# Varying an antibody against a SnoaL-like protein

The surface this antibody covers is a patch of helix, loop and strand on a SnoaL-like domain-containing protein from Bradyrhizobium. Hydrophobic side chains lie there alongside charged ones and exposed backbone.

Target sequence: MTAQAMNRASAEPFVAAWCASWRKVDIDAVVGHFADDAQMRSPLALTLTGSPTVTGAENIRAYWRKAYGHIESADLKILSWSFDDTIARLTVWWQLGDTRASEFMDFDDAGRVVRSEAFYGK

Starting antibody Fv: VH: QITLKESGPTLVKPTQTLTLTCTFSGFTGYNILDKTSWIRQPPGKALEWLASIYNENYKVYNPSLKSRLTVTKDTSKNQVVLTMTNMDPVDTATYYCARDDKLQIAYWGQGTLVTVSS VL: DIQMTQSPSSLSTSVGDRVTITCRASQDVEDFFAWYQQKPGKAPKLLIYDATKLQSGVASRFSGSGSGTDFTFTISSLQPEDVATYFCQQSRRTPLTFGQGTKLEIK

The two are predicted to dock like this:
Amino acid sequence: MTAQAMNRASAEPFVAAWCASWRKVDIDAVVGHFADDAQMRSPLALTLTGSPTVTGAENIRAYWRKAYGHIESADLKILSWSFDDTIARLTVWWQLGDTRASEFMDFDDAGRVVRSEAFYGK
Amino acid sequence: QITLKESGPTLVKPTQTLTLTCTFSGFTGYNILDKTSWIRQPPGKALEWLASIYNENYKVYNPSLKSRLTVTKDTSKNQVVLTMTNMDPVDTATYYCARDDKLQIAYWGQGTLVTVSS
Amino acid sequence: DIQMTQSPSSLSTSVGDRVTITCRASQDVEDFFAWYQQKPGKAPKLLIYDATKLQSGVASRFSGSGSGTDFTFTISSLQPEDVATYFCQQSRRTPLTFGQGTKLEIK
């Protein structure tokens, strides 16, 4: 089965799907976008696991289940996003309750996320 | 270190609304998934979770009591407020507020006994 | 709701003895599970989180084991200051639920 590389046109429905999945806290749907060997970095992962980096889709699933698995829904809002075709990087600015944050995602040639990193602000 | 204190009335009449305030100090970090929880304990009985409010203002309520509960926060005062409507003698309990440490409910206030009686 | 059932409901034993308390969840809670100590007139104190991890500042004689539905709390050598009620708590699903408690006394 051949997947397609990410570009700005395909980034738009990806952001919509990503947001919808997180609003339902559908961790399986979110992890479904990730390559098996993807890496995710987050300040929260440092707090929960002792490392800011979680490697591997199944480890990312386990981490997100620990962090968010008891939450039934989230009021996640997309404030803005940008996609850079040259390096295949998506940057999303989002809001959850009173918290604004940014996140980038890098994609492989099959359009799967291979790296993501979240930045939280006050 | 983080300390918590519950404040509010100790005697409430049936049908009245209870308002309790949790004031915390010594907060030294922020985690978007940390929460403040309200938990009560009727005399001689098990603890019962009532509600939680996350730092990012997401709120969750015990479904059996949801229609009676409201939880809010005032970040500028380091306060979380619980409101519980239509109090009944069966609601007599010690009410605790508690706060997460690294996403675990770890810091508890001393509790306040609320008696609901005519 | 996930029901948490502790055994025994009370226990009387001697200083130095090994104490074992069990808790069963009615549904799989994985390791979203904690043990608390509560002394009369006091707030609960967290002892064990994530089923097996010792909270900072808690004596090493306390331990927890298990995952899923069956959990065990152990005091390796009972001390006089350990007289309290002990209870389990799951955080896998709302409502968060607690066991009914095990009252521990010294003979």

Antibody residues are marked HC (heavy chain) or LC (light chain), and unmarked residues belong to the target. Numbering runs sequentially along each chain. All structures and outcomes here come from computational prediction, with no assay behind them. Each step makes one substitution in the baseline, the best design so far, and is judged against it.

## Step 1: HC L33E

HC L33, in CDR-H1, rests against the target's helical residues L44, A67 and Y68. For the HC L33E variant, we'd expect binding to be far weaker than the baseline's.

The variant cannot be placed reliably on the target, so its contacts are unknown. A likely cause is the cost of burying a carboxylate among nonpolar groups. Leucine stays.

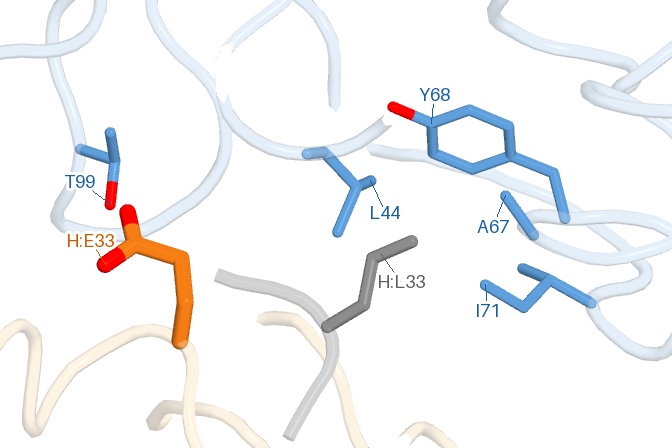
HC L33E laid onto the baseline's pose, with the old side chain in gray, the new one in orange, and target L44, A67 and Y68 in blue. These views use one predicted model apiece and draw its polar contacts as dashes; the discussion ignores those that don't recur across predictions.

## Step 2: HC Y58L

In CDR-H2, HC Y58 lies against I71 and hydrogen-bonds to the backbone of E72. The binder is altered by HC Y58L, and its predicted grip loosens.

No dependable pose emerges. Leucine is hydrophobic but has no side-chain donor, which suggests that the bond to the target's loop matters. The baseline is unchanged.

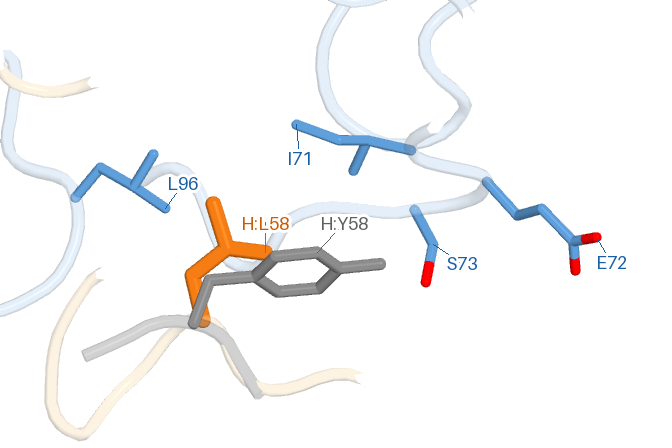
HC Y58L beside target I71, E72 and S73.

## Step 3: HC E56F

HC E56, also in CDR-H2, only grazes D98. Introduced into the binder, HC E56F gives a predicted affinity that is greatly improved.

The ring settles against I71 and L96. Elsewhere, HC N31 gains contact with L44, while LC R92 loses its hydrogen bond to the G69 backbone. The substitution probably both covers hydrophobic surface and removes a negative charge near D98. HC E56F joins the baseline.

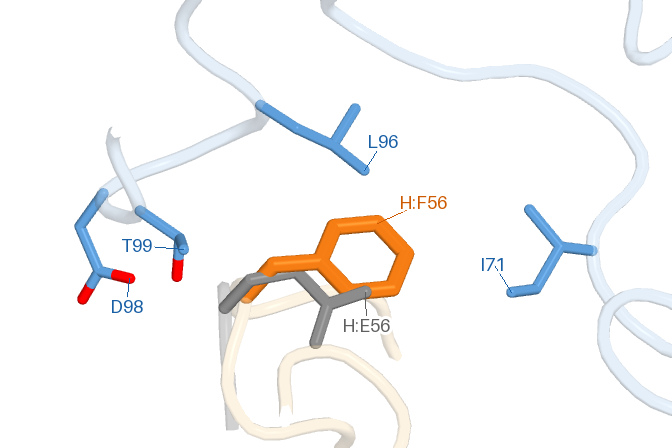
HC E56F with target I71, L96 and D98.

## Step 4: HC L33K

This substitution puts a positive charge where HC L33 meets L44, A67 and Y68. From what the model says, HC L33K likely diminishes binding severely.

The variant has no trustworthy pose. Since both charges fare badly, the patch appears to need a nonpolar partner, and leucine is retained.

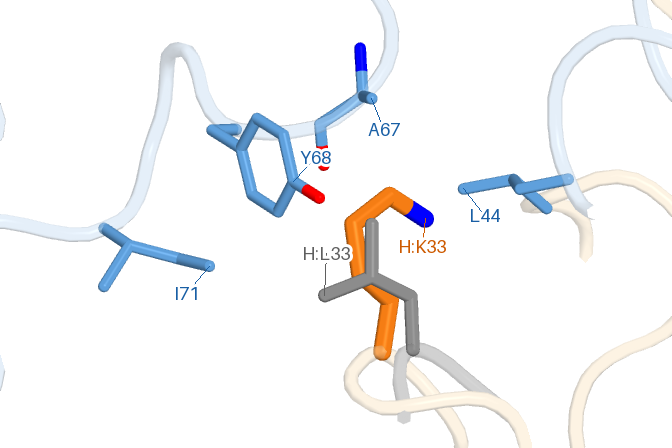
HC L33K among target L44, A67 and Y68.

## Step 5: LC L96E

LC L96, in CDR-L3, just brushes H70. Here is the call for LC L96E: predicted binding is flat.

The glutamate makes no lasting contact with the target. A position so marginal to the interface can presumably take a charge at little cost. The substitution is not carried forward.

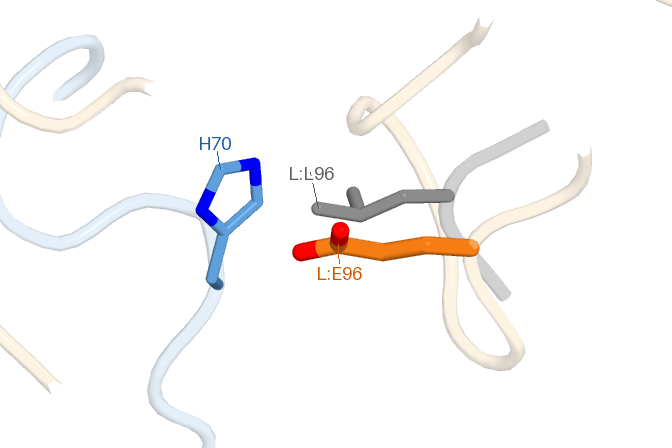
LC L96E near target H70.

## Step 6: HC I32F

In the baseline, HC I32 of CDR-H1 touches L44, T99 and Y120. For the HC I32F variant, we'd expect stronger binding.

Phenylalanine keeps T99 and Y120 and adds Y68 and L96, although both this position and HC N31 lose touch with L44. The broader ring seems to bridge helix and strand more fully. HC I32F enters the baseline.

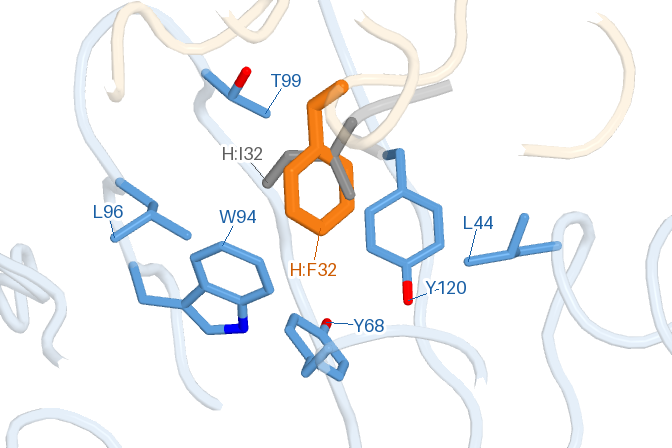
HC I32F with target L44, Y68, L96, T99 and Y120.

## Step 7: HC F56Y

HC F56 now contacts I71 and L96 and shares a backbone-to-backbone hydrogen bond with D98. HC F56Y adds a hydroxyl to the ring, and the modelled grip stays about as it was.

Tyrosine retains L96 and the backbone bond, but neither it, HC Y54 nor HC Y58 packs against I71. The remaining contacts apparently suffice. The baseline keeps phenylalanine.

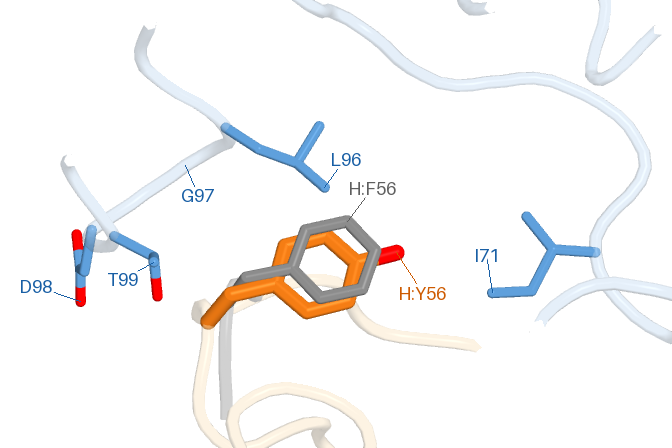
HC F56Y beside target I71, L96 and D98.

## Step 8: HC F56D

Here a short acid replaces the ring that covers I71 and L96. Introduced into the binder, HC F56D gives a computed affinity that is compromised.

Aspartate keeps only the backbone bond with D98. HC Y54 and HC Y58 lose I71, but that also happens with tyrosine at no evident cost. Losing L96 and placing an acid near D98 are likelier causes. The variant is set aside.

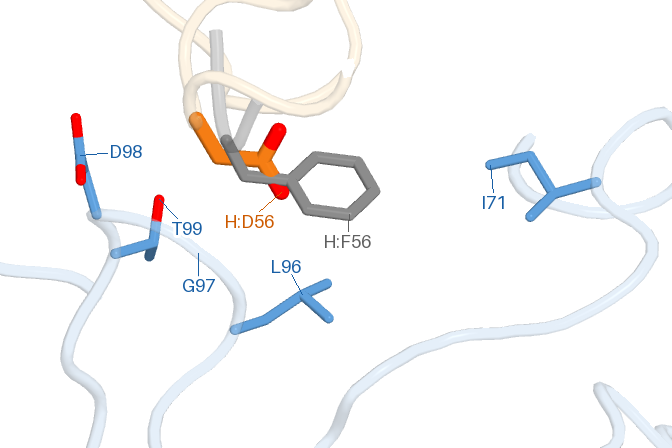
HC F56D with target I71, L96 and D98.

## Step 9: HC Y30F

HC Y30, in CDR-H1, hydrogen-bonds to T99. From what the model says, removing its hydroxyl through HC Y30F likely has no real effect on binding.

Phenylalanine finds no stable contact, so the bond seems to contribute little, perhaps because water can satisfy the same groups. Tyrosine stays.

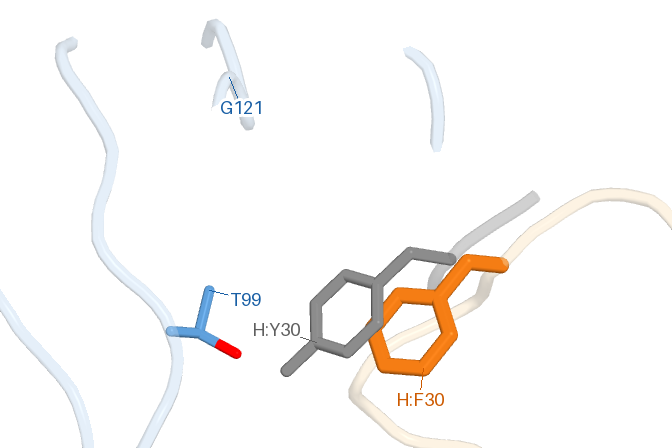
HC Y30F near target T99 and G121.

## Step 10: HC F32P

HC F32 spans Y68, L96, T99 and Y120. The call for HC F32P is that predicted binding is down.

Proline reaches only Y120. The lost packing probably explains the drop, and proline's constrained backbone may also disturb the loop. Phenylalanine remains.

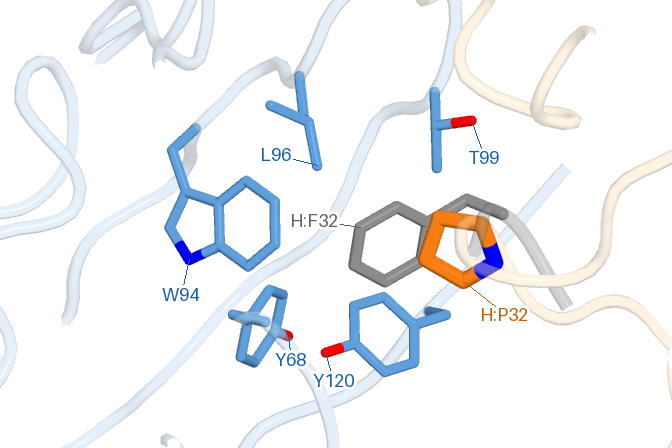
HC F32P among target Y68, L96, T99 and Y120.

## Step 11: HC F56N

A neutral amide takes the place of the ring lying on I71 and L96. For the HC F56N variant, we'd expect binding on par with the baseline's.

Asparagine keeps the D98 backbone bond and adds a hydrogen bond to the backbone of L96. HC F32 loses L96, and HC Y54 and HC Y58 lose I71. Meanwhile, LC F32 gains G69 and H70, and LC R93 bonds to the G69 backbone. These gains plausibly offset the lost packing. The baseline stands.

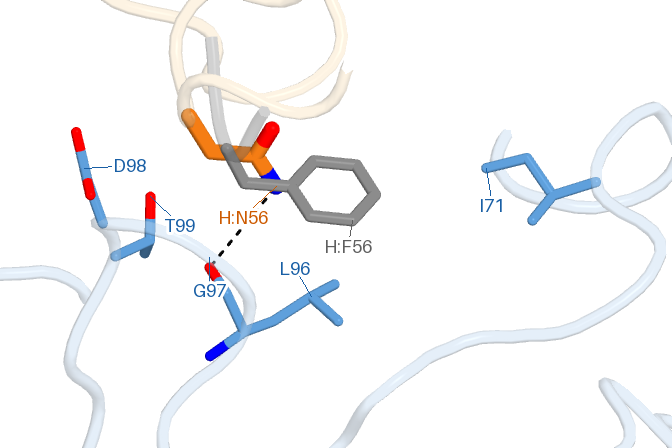
HC F56N beside target I71, L96, G97 and D98.

## Step 12: HC Y58K

HC Y58 still touches I71 and bonds to the E72 backbone. The binder is altered by HC Y58K, and its predicted grip tightens.

Lysine maintains contact with I71 and bonds to the S73 backbone instead, while HC F56 lets go of I71. Like tyrosine, and unlike leucine, lysine combines a nonpolar stretch with a donor at its tip, which may be what this site needs. The contacts do not show why it beats tyrosine. HC Y58K is carried forward.

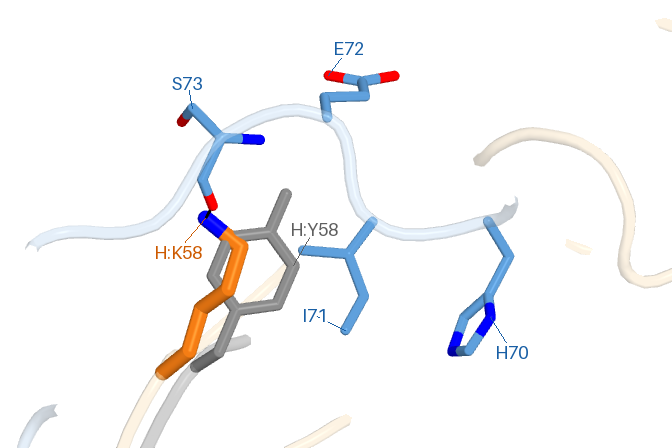
HC Y58K with target I71, E72 and S73.

## Step 13: HC F56S

In this baseline, HC F56 leans on L96 and keeps its backbone bond with D98. Introducing HC F56S gives a lower predicted affinity.

Serine preserves only the backbone bond. HC Y54 also loses its packing against H70 and I71, and HC K58 loses I71. Serine is uncharged, so the shortcoming it shares with the acids appears to be a failure to engage L96. Phenylalanine is kept.

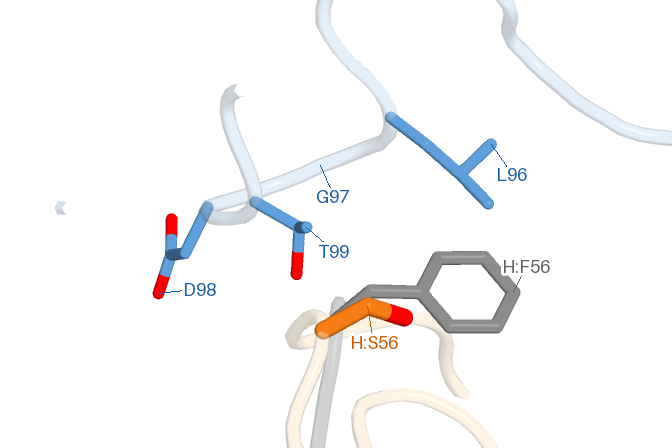
HC F56S near target L96, G97 and D98.

## Step 14: HC Y30F

HC Y30 now only skims T99, giving this substitution a different setting. According to the model, HC Y30F likely leaves binding much the same.

This time the ring meets Y120, yet without a clear benefit, suggesting that either aromatic residue serves. The baseline keeps tyrosine.

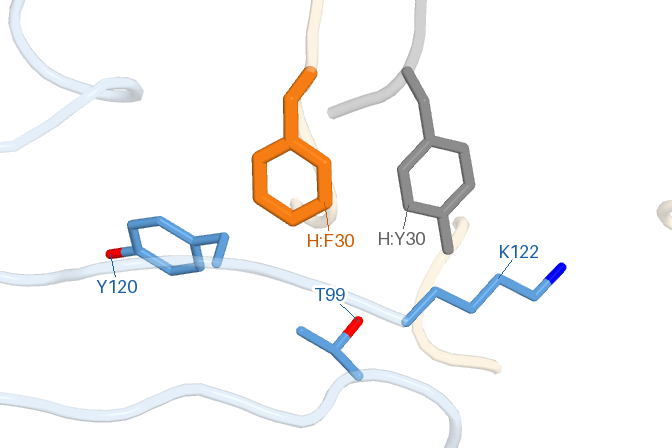
HC Y30F with target T99, Y120 and K122.

## Step 15: LC F32N

LC F32, in CDR-L1, now lies across R65, G69 and H70. Here is the call for LC F32N: expected binding is down.

Asparagine trades that packing for a hydrogen bond to K66. LC D31 loses its salt bridge with R65, LC R92 comes close to that same positive charge, and HC N57 loses D98, although HC F56 regains I71. One hydrogen bond seems a poor exchange for the ring's broad contact. The substitution is dropped.

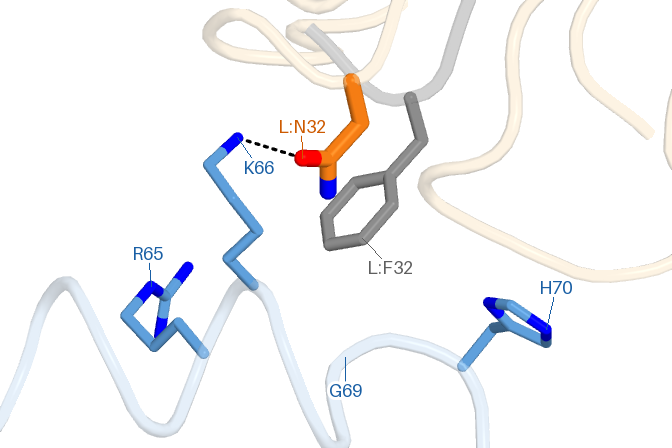
LC F32N beside target R65, K66, G69 and H70.

## Step 16: LC F32Q

A longer amide replaces the same ring over R65, G69 and H70. For the LC F32Q variant, we'd expect weaker binding than the baseline's.

Glutamine scarcely reaches K66. Again HC F56 regains I71, while LC D31 loses its bridge to R65 and HC N57 loses D98. LC R92 gains no close approach to R65 here, so lost ring packing and the shared losses nearby better explain both amides. Phenylalanine stays.

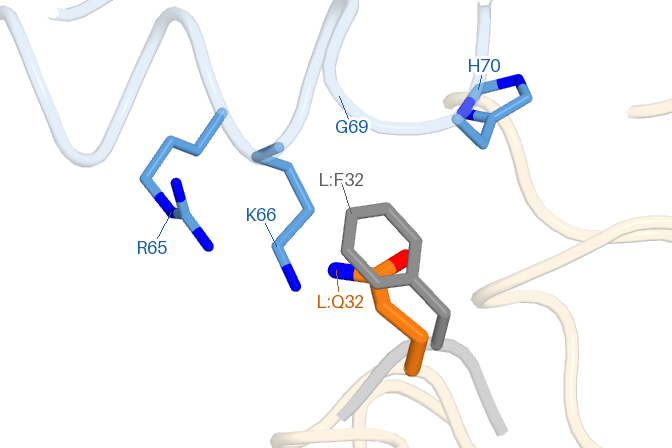
LC F32Q with target R65, K66, G69 and H70.

## The design with HC I32F, HC E56F and HC Y58K

The best design overall is the baseline set in step 12. It has a confidently modelled interface and is predicted to bind far more strongly than the starting antibody.

Final sequence: VH: QITLKESGPTLVKPTQTLTLTCTFSGFTGYNFLDKTSWIRQPPGKALEWLASIYNFNKKVYNPSLKSRLTVTKDTSKNQVVLTMTNMDPVDTATYYCARDDKLQIAYWGQGTLVTVSS VL: DIQMTQSPSSLSTSVGDRVTITCRASQDVEDFFAWYQQKPGKAPKLLIYDATKLQSGVASRFSGSGSGTDFTFTISSLQPEDVATYFCQQSRRTPLTFGQGTKLEIK

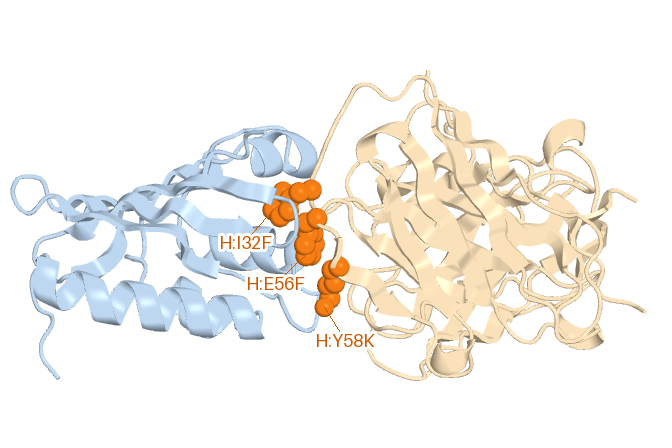
The whole final complex, with the target in pale blue, the antibody in pale orange, and HC F32, HC F56 and HC K58 as orange spheres.

## What this target wants from a binder

The predictions favor a hydrophobic center, with leucine at HC 33 against L44, A67 and Y68, and an aromatic ring at HC 32 across Y68, L96, T99 and Y120. HC 56 does best when it engages L96, through either a ring or asparagine's hydrogen bond. At HC 58, they favor a long side chain that lies on I71 and bonds to the neighboring backbone, with lysine the best of those tried.

On the light chain, they favor a ring at LC 32 over R65, G69 and H70. Nearby, LC E30, LC D31 and LC D50 form modelled salt bridges with the basic pair R65 and K66, although no step varies those acids.

HC 30 and LC 96 tolerate the substitutions tried. The choices predicted to cost binding are a charge at HC 33, proline at HC 32, an acid or serine at HC 56, leucine at HC 58, and an amide at LC 32.